An arginine near the end of the target chain is the landmark of this site. Its backbone pairs with a strand of the binder, while its side chain offers both a hydrocarbon stem and a charged tip. The target is the phenylacetic acid degradation-related protein of Tepidanaerobacter acetatoxydans, and the design is a 63-residue minibinder. Every structure and every change in binding described here is computed, not measured.

Target sequence: MTTNNGVTIDFLKNINSPFDKKLGLRVVEVERGKAVIELNIKQEFLNSNGIIHGGLTASLCDTAMGASAMTLGVNPLTVEMKVNYLSPGGTDGKFIAVGRVIKEGRTLIFAESEIYYNDKLIAKSIGTYIVKQPREIVG

Starting binder: MKKKELLSAEEAVELYKKYEKKIRKSTPDESYGMFVLKAKDEQIMVLIDEDGELSSVMAFKIN

In silico complex, binder last:
Amino acid sequence: MTTNNGVTIDFLKNINSPFDKKLGLRVVEVERGKAVIELNIKQEFLNSNGIIHGGLTASLCDTAMGASAMTLGVNPLTVEMKVNYLSPGGTDGKFIAVGRVIKEGRTLIFAESEIYYNDKLIAKSIGTYIVKQPREIVG
Amino acid sequence: MKKKELLSAEEAVELYKKYEKKIRKSTPDESYGMFVLKAKDEQIMVLIDEDGELSSVMAFKIN
């Protein structure tokens, strides 16, 4: 049974996969075909060179694009993603990720994302997502 | 093909309240993931976390 005693309406904007919760991702804006996500930078996100791990940045890109697709009312699954790393960003503060649907097909959704640190673009991504149907509640 | 219109947070709450009992009965306590209820011109997508808690609701109008 789902309890709603500690759940607020602000959860309507949250991405809550176990992975996203582990990272501390927050959705700060949604509209049809767009999502904006923020992430507070943690020391455990650093690689051996003391800069943000490329996989962390890629995870932001993927989540932002996937969230933008979810605003179309579908369950997206990543097919492929390309990330261009433009700058290492920073080691404190936060990242802002913006995901946008480029093309909404019947089976495939094409999306792009941009990652910002202090208003500077640090990564740009494109991705392809396949539409999966979530489990349906029979009414 | 009809497109789904994303509803506001307030509209999603109202729609969730309308179907809450059906949603809670149809999502088993030990299941998690994304579920959808479609009713007439409306769609509600819910995300149930691994603790069985409602963690996200999005609502759509199907035009």

That arginine is Arg135, in the target's tail, which runs alongside the binder's first strand. The binder's N-terminal loop and other strands reach the target around Gly73. All replacements are in the binder, and each variant is built on and compared with the baseline, the best design so far.

## Variant 1: positions 21, 28, 30 and 51

With aspartate in place of Lys21, lysine in place of Pro28, arginine in place of Glu30 and asparagine in place of Asp51, predicted affinity rises. None of the old residues holds a lasting contact with the target, and the only addition puts Arg30 near the like charge of target Arg135. The contacts do not explain the gain. All four replacements enter the baseline.

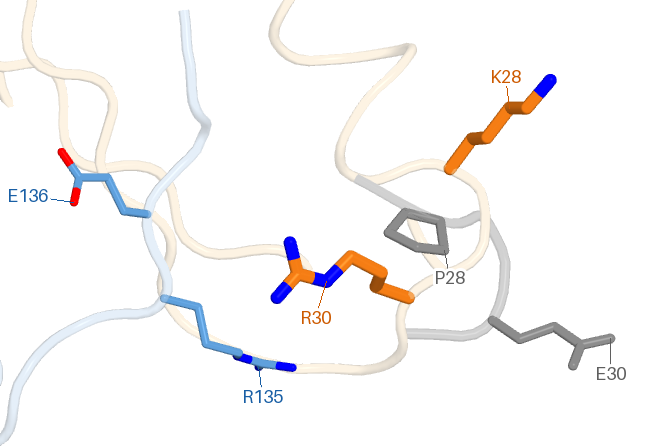
Arginine in place of Glu30 and lysine in place of Pro28, with the old binder laid onto the new pose, old side chains gray, new ones orange, and target Arg135 and Glu136 blue. Throughout, dashed lines are the polar contacts of just the one model drawn; the description keeps to bonds found in a majority of the models.

## Variant 2: position 35

Tyrosine in place of Phe35 improves the modelled interface. Either ring, projecting from the first strand, lies against target Arg135 and Ile137, but tyrosine also hydrogen-bonds to the arginine. Its hydroxyl probably helps by adding a polar contact while preserving the packing. Tyr35 is carried forward.

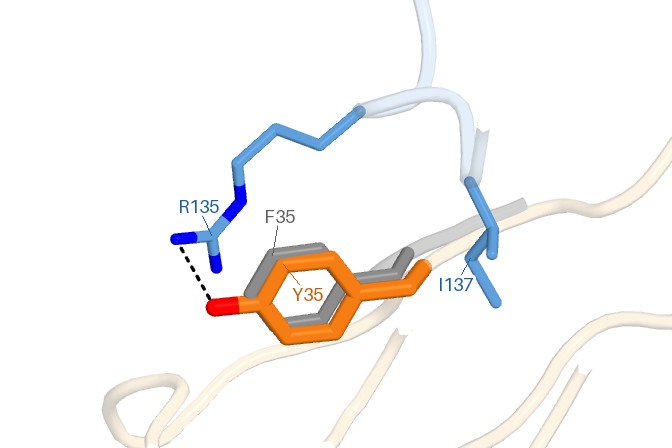
Tyrosine in place of Phe35, with target Arg135 and Ile137.

## Variant 3: position 10

Lysine in place of Glu10 scores below the baseline. Neither residue at this helix position engages the target consistently. The effect may be indirect, since binder Ser55 and Val57 lose their backbone hydrogen bonds with target Asp10.

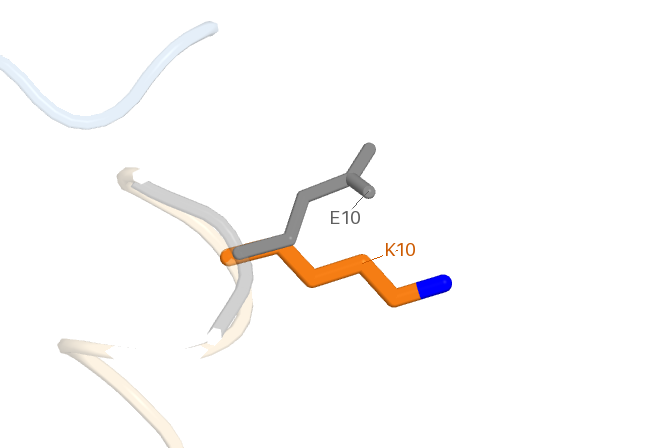
Lysine in place of Glu10, with no target residue near enough to draw.

## Variant 4: positions 21, 30 and 35

Lysine in place of Asp21, glutamate in place of Arg30 and phenylalanine in place of Tyr35 restore three starting residues, and predicted affinity falls. Glu30 gains a salt bridge with target Arg135, while position 35 loses its hydrogen bond to it. Losing the hydroxyl plausibly contributes, given variant 2, but the other replacements may matter too.

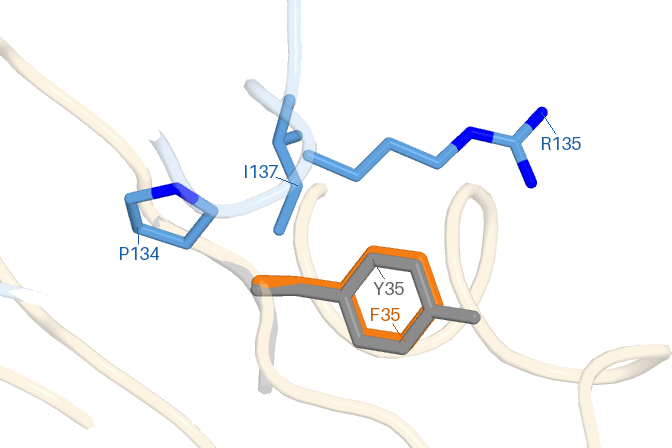
Phenylalanine in place of Tyr35, with target Pro134, Arg135 and Ile137.

## Variant 5: position 17

With glutamate in place of Lys17, the design is predicted to bind worse. The helix lysine has no regular partner on the target, and glutamate only grazes target Thr3. The binder also settles differently, taking its Ala12 and Val13 off target Phe11, which may explain the decline.

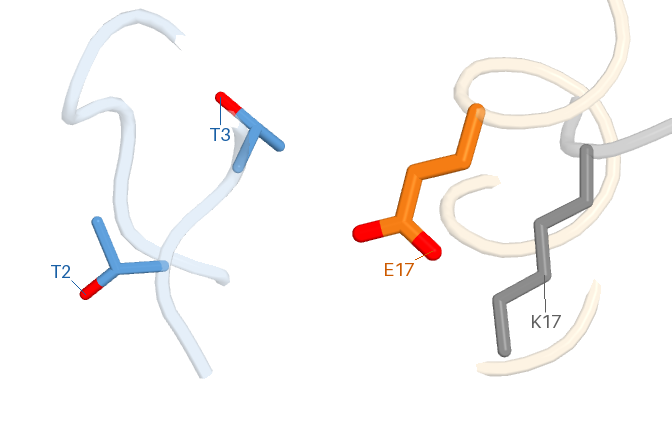
Glutamate in place of Lys17, with target Thr2 and Thr3.

## Variant 6: positions 17, 31 and 55

Glutamate in place of Lys17, now with glycine in place of Ser31 and glutamine in place of Ser55, scores above the baseline. Glu17 hydrogen-bonds to the backbone of target Asn4, while loop position 31 still only brushes target Arg135. On the third strand, position 55 exchanges a backbone bond with target Asp10 for one with target Asn16, and adds a hydrogen bond to target Lys21.

Glutamine's longer reach may suit this polar patch. Since Glu17 alone is unfavorable, the gain seems to need one or both of its companions. All three join the baseline.

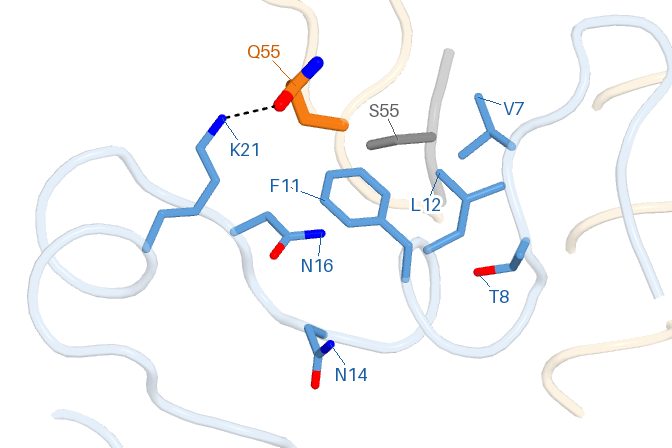
Glutamine in place of Ser55, with target residues including Leu12, Asn14, Asn16 and Lys21.

## Variant 7: positions 20, 47 and 54

Given isoleucine in place of Glu20, alanine in place of Leu47 and lysine in place of Leu54, predicted affinity falls sharply. Isoleucine cannot keep the helix's hydrogen bond to target Asn5. Alanine, on the second strand, loses a light contact with target residues 15 to 17, and loop position 54 moves from target Leu12 to Phe11. Polar and nonpolar contacts change together, so their costs cannot be separated.

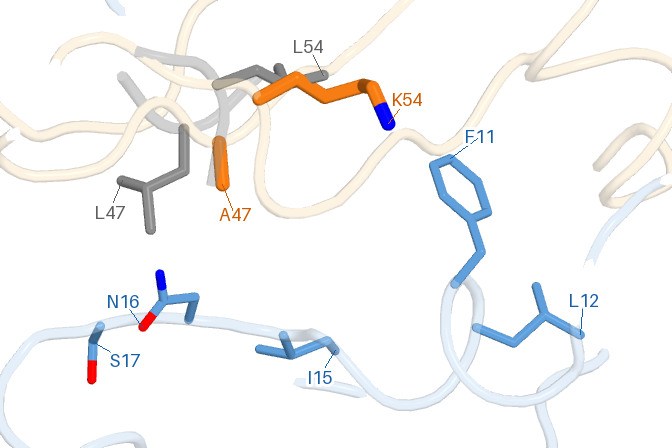
Lysine in place of Leu54 and alanine in place of Leu47, with target Phe11, Leu12, Ile15, Asn16 and Ser17.

## Variant 8: positions 22, 30 and 31

This variant has leucine in place of Lys22, aspartate in place of Arg30 and tyrosine in place of Gly31, and it scores far below the baseline. Leu22 rests against target Ile137 and Gly139, Asp30 forms a salt bridge with target Arg135, and Tyr31 leans on that arginine. However, the hydrogen bonds from Lys22 to target Gly139 and from Arg30 to target Arg135 and Glu136 disappear. They may be worth more than the new contacts.

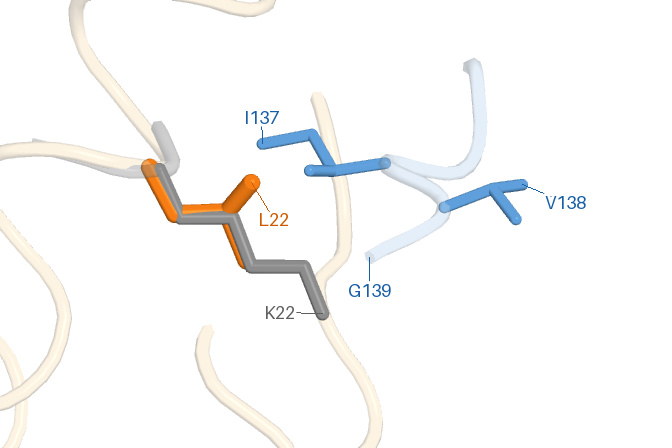
Leucine in place of Lys22, with target Ile137, Val138 and Gly139.

## Variant 9: positions 17, 35 and 36

With phenylalanine in place of Glu17, aspartate in place of Tyr35 and phenylalanine in place of Val36, the modelled interface deteriorates greatly. Phe17 trades a hydrogen bond for packing against target Asn4, Asn5 and Val7. Asp35 pairs its charge with target Arg135 but lacks the ring that covered Ile137. Position 36 loses its backbone bonds to both of those target residues, and the binder moves. Disrupted strand pairing is a likely contributor.

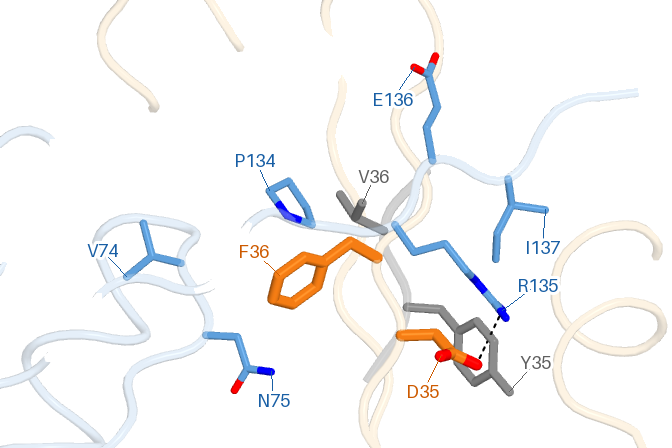
Phenylalanine in place of Val36 and aspartate in place of Tyr35, with target Val74, Asn75 and Pro134 through Ile137.

## Variant 10: position 22

Arginine in place of Lys22 leaves predicted affinity about level. Both long, positive side chains reach from the helix to lie against target Gly139 and hydrogen-bond to its backbone, so they appear interchangeable. The baseline keeps lysine.

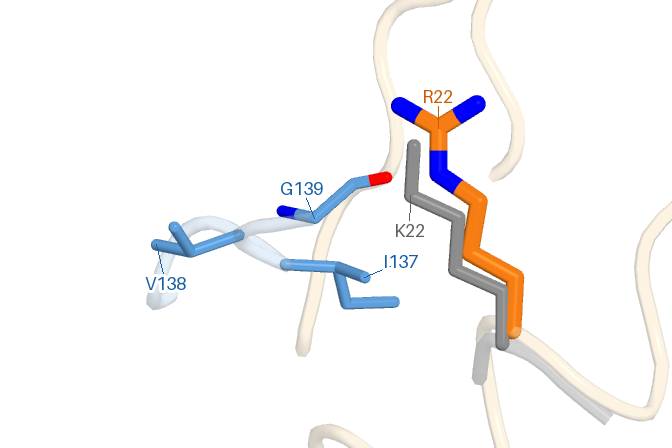
Arginine in place of Lys22, with target Ile137, Val138 and Gly139.

## Variant 11: positions 3, 35 and 54

A design with tyrosine in place of Lys3, glutamine in place of Tyr35 and serine in place of Leu54 is predicted to bind much worse. Tyr3 removes a like-charge pairing with target Arg32, but also the packing there. Gln35 hydrogen-bonds to target Arg135 without the ring's packing, and Ser54 gives up target Leu12 for a faint contact with Val7. The binder repositions, perhaps because so much nonpolar contact is lost.

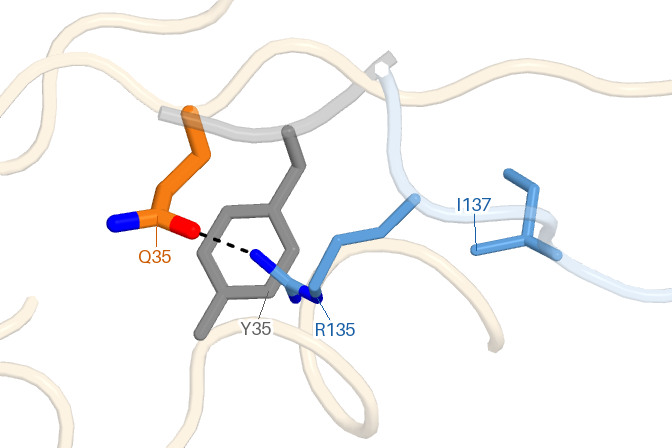
Glutamine in place of Tyr35, with target Arg135 and Ile137.

## Variant 12: position 9

Glycine in place of Ala9 makes predicted affinity fall steeply. Alanine only skims target Ile9 and Lys13, and glycine skims target Phe11, which hardly explains so large an effect. Glycine tends to destabilize helices, and a looser helix would fit the loss of contacts from binder Glu10 to target Ile9 and from binder Lys22 to the target backbone.

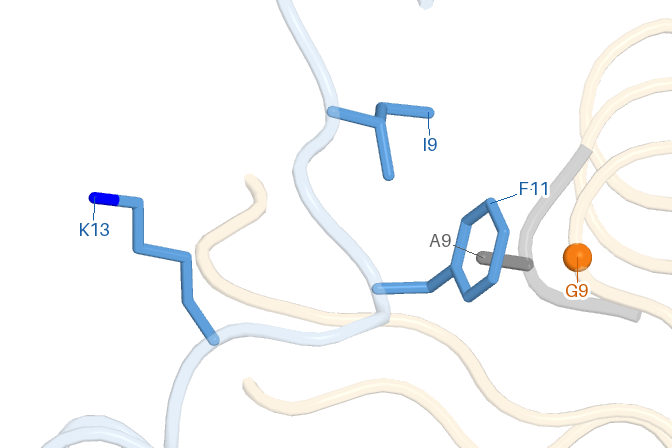
Glycine in place of Ala9, with target Ile9, Phe11 and Lys13.

## Variant 13: position 4

Arginine in place of Lys4 scores far below the baseline. This loop position keeps its backbone bond to target Arg32, but the hydrogen bond to the backbone of target Gly73 gives way to packing against Leu72 and Gly73. Lysine's compact ammonium group may fit a geometry that the broad guanidinium cannot, despite their equal charge.

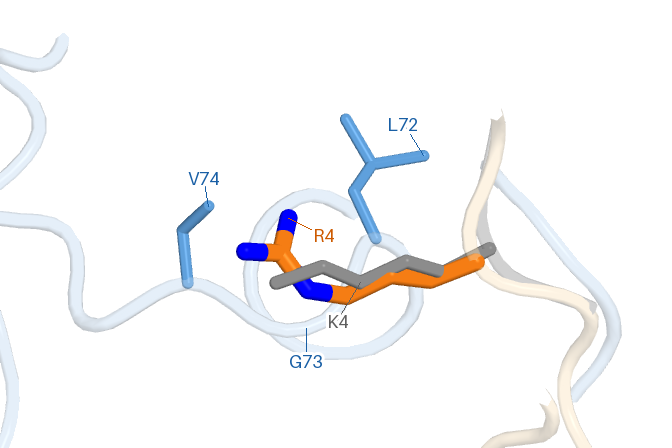
Arginine in place of Lys4, with target Leu72, Gly73 and Val74.

## Variant 14: positions 4, 6, 9 and 35

Arginine in place of Lys4 comes with phenylalanine in place of Leu6, glutamate in place of Ala9 and phenylalanine in place of Tyr35. The modelled interface deteriorates severely. Position 4 loses its hydrogen bonds to target Arg32 and Gly73, Phe6 lacks leucine's contact with target Thr71, and Phe35 drops the hydrogen bond to target Arg135. Glu9 meets target Met1 and Phe11 but sits near the negative target Asp10. The replacements at 4 and 35 are unfavorable in single comparisons, so the role of the others remains open.

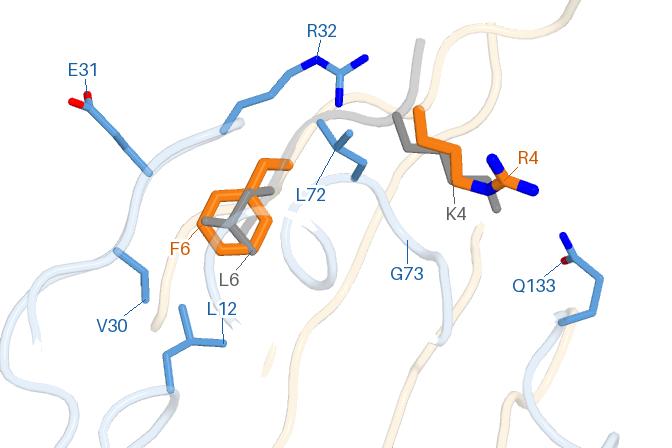
Phenylalanine in place of Leu6 and arginine in place of Lys4, with target residues including Val30, Glu31, Arg32 and Gly73.

## Variant 15: position 32

With methionine in place of Tyr32, the design is predicted to bind far worse. Both loop residues contact target Pro18 and bond through their backbone to target Arg135, so local contacts offer no explanation. The rigid ring may help position the binder, since its Glu17, Lys22 and Gln55 all lose hydrogen bonds to the target.

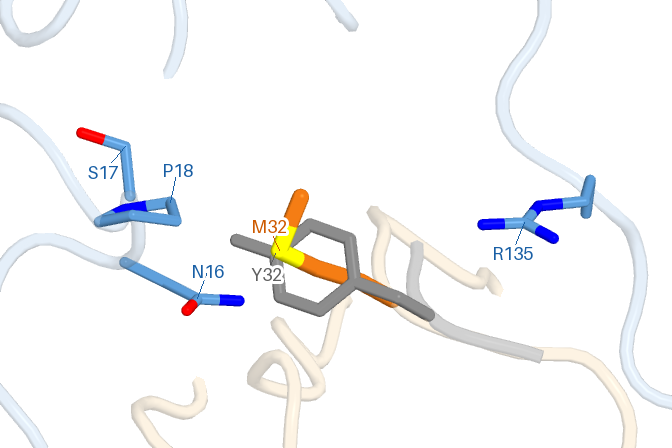
Methionine in place of Tyr32, with target Asn16, Ser17, Pro18 and Arg135.

## Variant 16: positions 33, 34 and 57

Glutamate in place of Gly33, serine in place of Met34 and isoleucine in place of Val57 bring a large fall in predicted affinity. On the first strand, Glu33 turns a marginal contact with target Arg135 into a salt bridge, while Ser34 keeps its backbone pairing but loses target Asn75. Ile57 lies against target Leu12 without valine's backbone bond. Binder Arg30 and Tyr32 also lose hydrogen bonds to the tail, suggesting a disturbance of the neighboring loop.

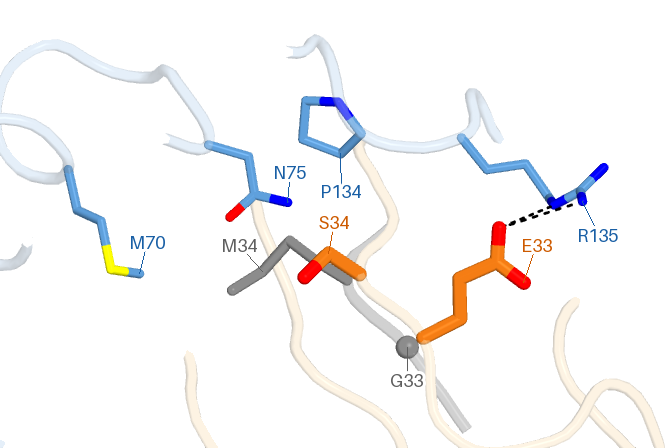
Serine in place of Met34 and glutamate in place of Gly33, with target Met70, Asn75, Pro134 and Arg135.

## Variant 17: position 38

Arginine in place of Lys38 scores about the same as the baseline. Either residue forms a salt bridge from the first strand to target Glu136, so charge seems to matter more than shape here. Lysine stays.

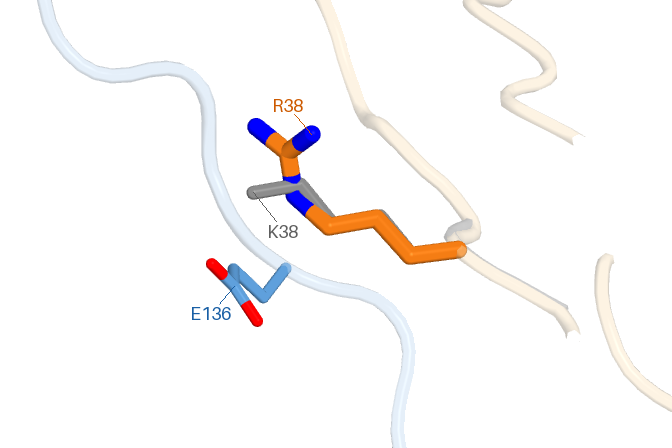
Arginine in place of Lys38, with target Glu136.

## Variant 18: positions 22, 32, 35 and 39

With arginine in place of Lys22, proline in place of Tyr32, phenylalanine in place of Tyr35 and leucine in place of Ala39, the modelled interface deteriorates sharply. Arg22 preserves the contacts with target Gly139, and position 39 remains unengaged. Pro32 loses the packing against target Pro18, and Phe35 the hydrogen bond to target Arg135. Variants 2 and 15 make the missing tyrosines the likeliest causes.

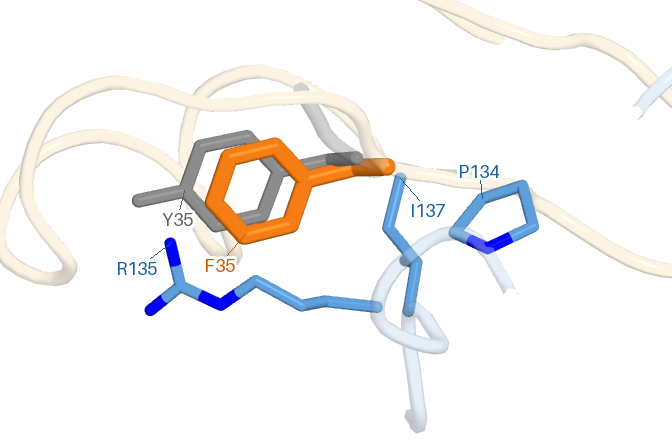
Phenylalanine in place of Tyr35, with target Pro134, Arg135 and Ile137.

## Variant 19: positions 4, 6, 20 and 57

Glutamine in place of Lys4, isoleucine in place of Leu6, glutamine in place of Glu20 and glutamate in place of Val57 together score far below the baseline. The old residues hydrogen-bond to target Arg32, Gly73, Asn5 and Leu12 and cover target Val30, Glu31 and Thr71. The variant cannot be placed reliably on the target, so its contacts and the cause of the decline are uncertain.

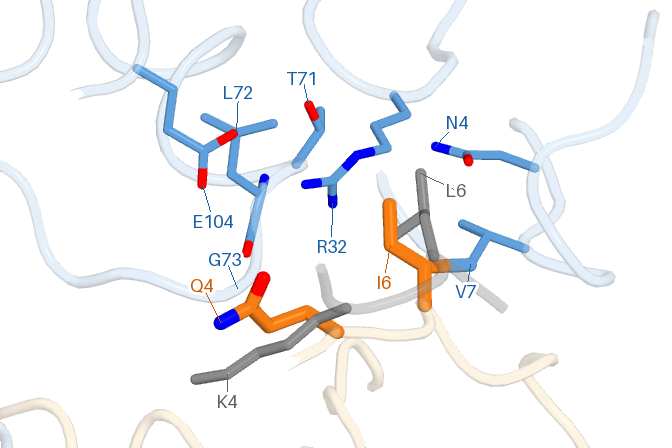
Isoleucine in place of Leu6 and glutamine in place of Lys4, with target residues including Arg32, Thr71, Leu72 and Gly73.

## What the target wants

The best design is variant 6, which is predicted to bind far better than the starting binder. It carries Asp21, Lys28, Arg30 and Asn51 from variant 1, Tyr35 from variant 2, and its own Glu17, Gly31 and Gln55.

Final binder: MKKKELLSAEEAVELYEKYEDKIRKSTKDRGYGMYVLKAKDEQIMVLIDENGELQSVMAFKIN

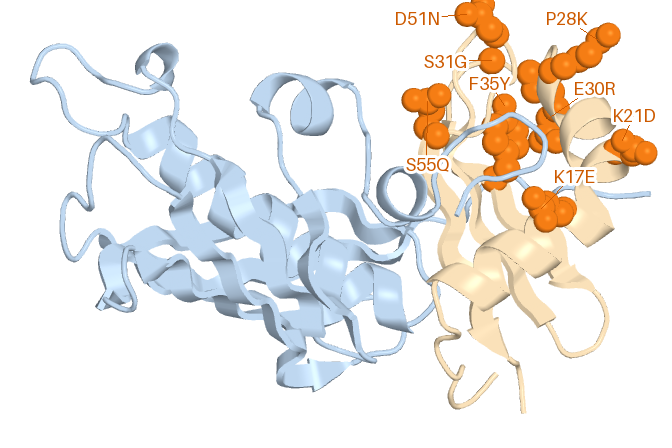
The whole final complex, with the target pale blue, the binder pale orange and side chains that differ from the start as orange spheres.

The predictions favor a binder whose positions 34 and 36 pair backbone to backbone with the target's tail. Between them they prefer tyrosine at 35, which both covers target Arg135 and Ile137 and hydrogen-bonds to the arginine. Single replacements also favor the binder's Lys4 over arginine, helical Ala9 over glycine, Glu10 over lysine and aromatic Tyr32 over methionine. Positions 22 and 38 accept either lysine or arginine.

With less certainty, because they change only in groups, the predictions favor nonpolar Leu6, Met34, Val36, Leu54 and Val57 in the binder, and hydrogen-bonding Glu20, Arg30 and Gln55. Glu17 is favored only in company with Gly31 and Gln55.

The main thing to avoid is giving up existing hydrogen bonds and packing for an attractive charge pair. Every variant that adds an acidic partner for target Arg135, at binder position 30, 33 or 35, is predicted to bind worse, although each carries other replacements too. The predictions favor meeting that arginine with a paired backbone and a tyrosine ring.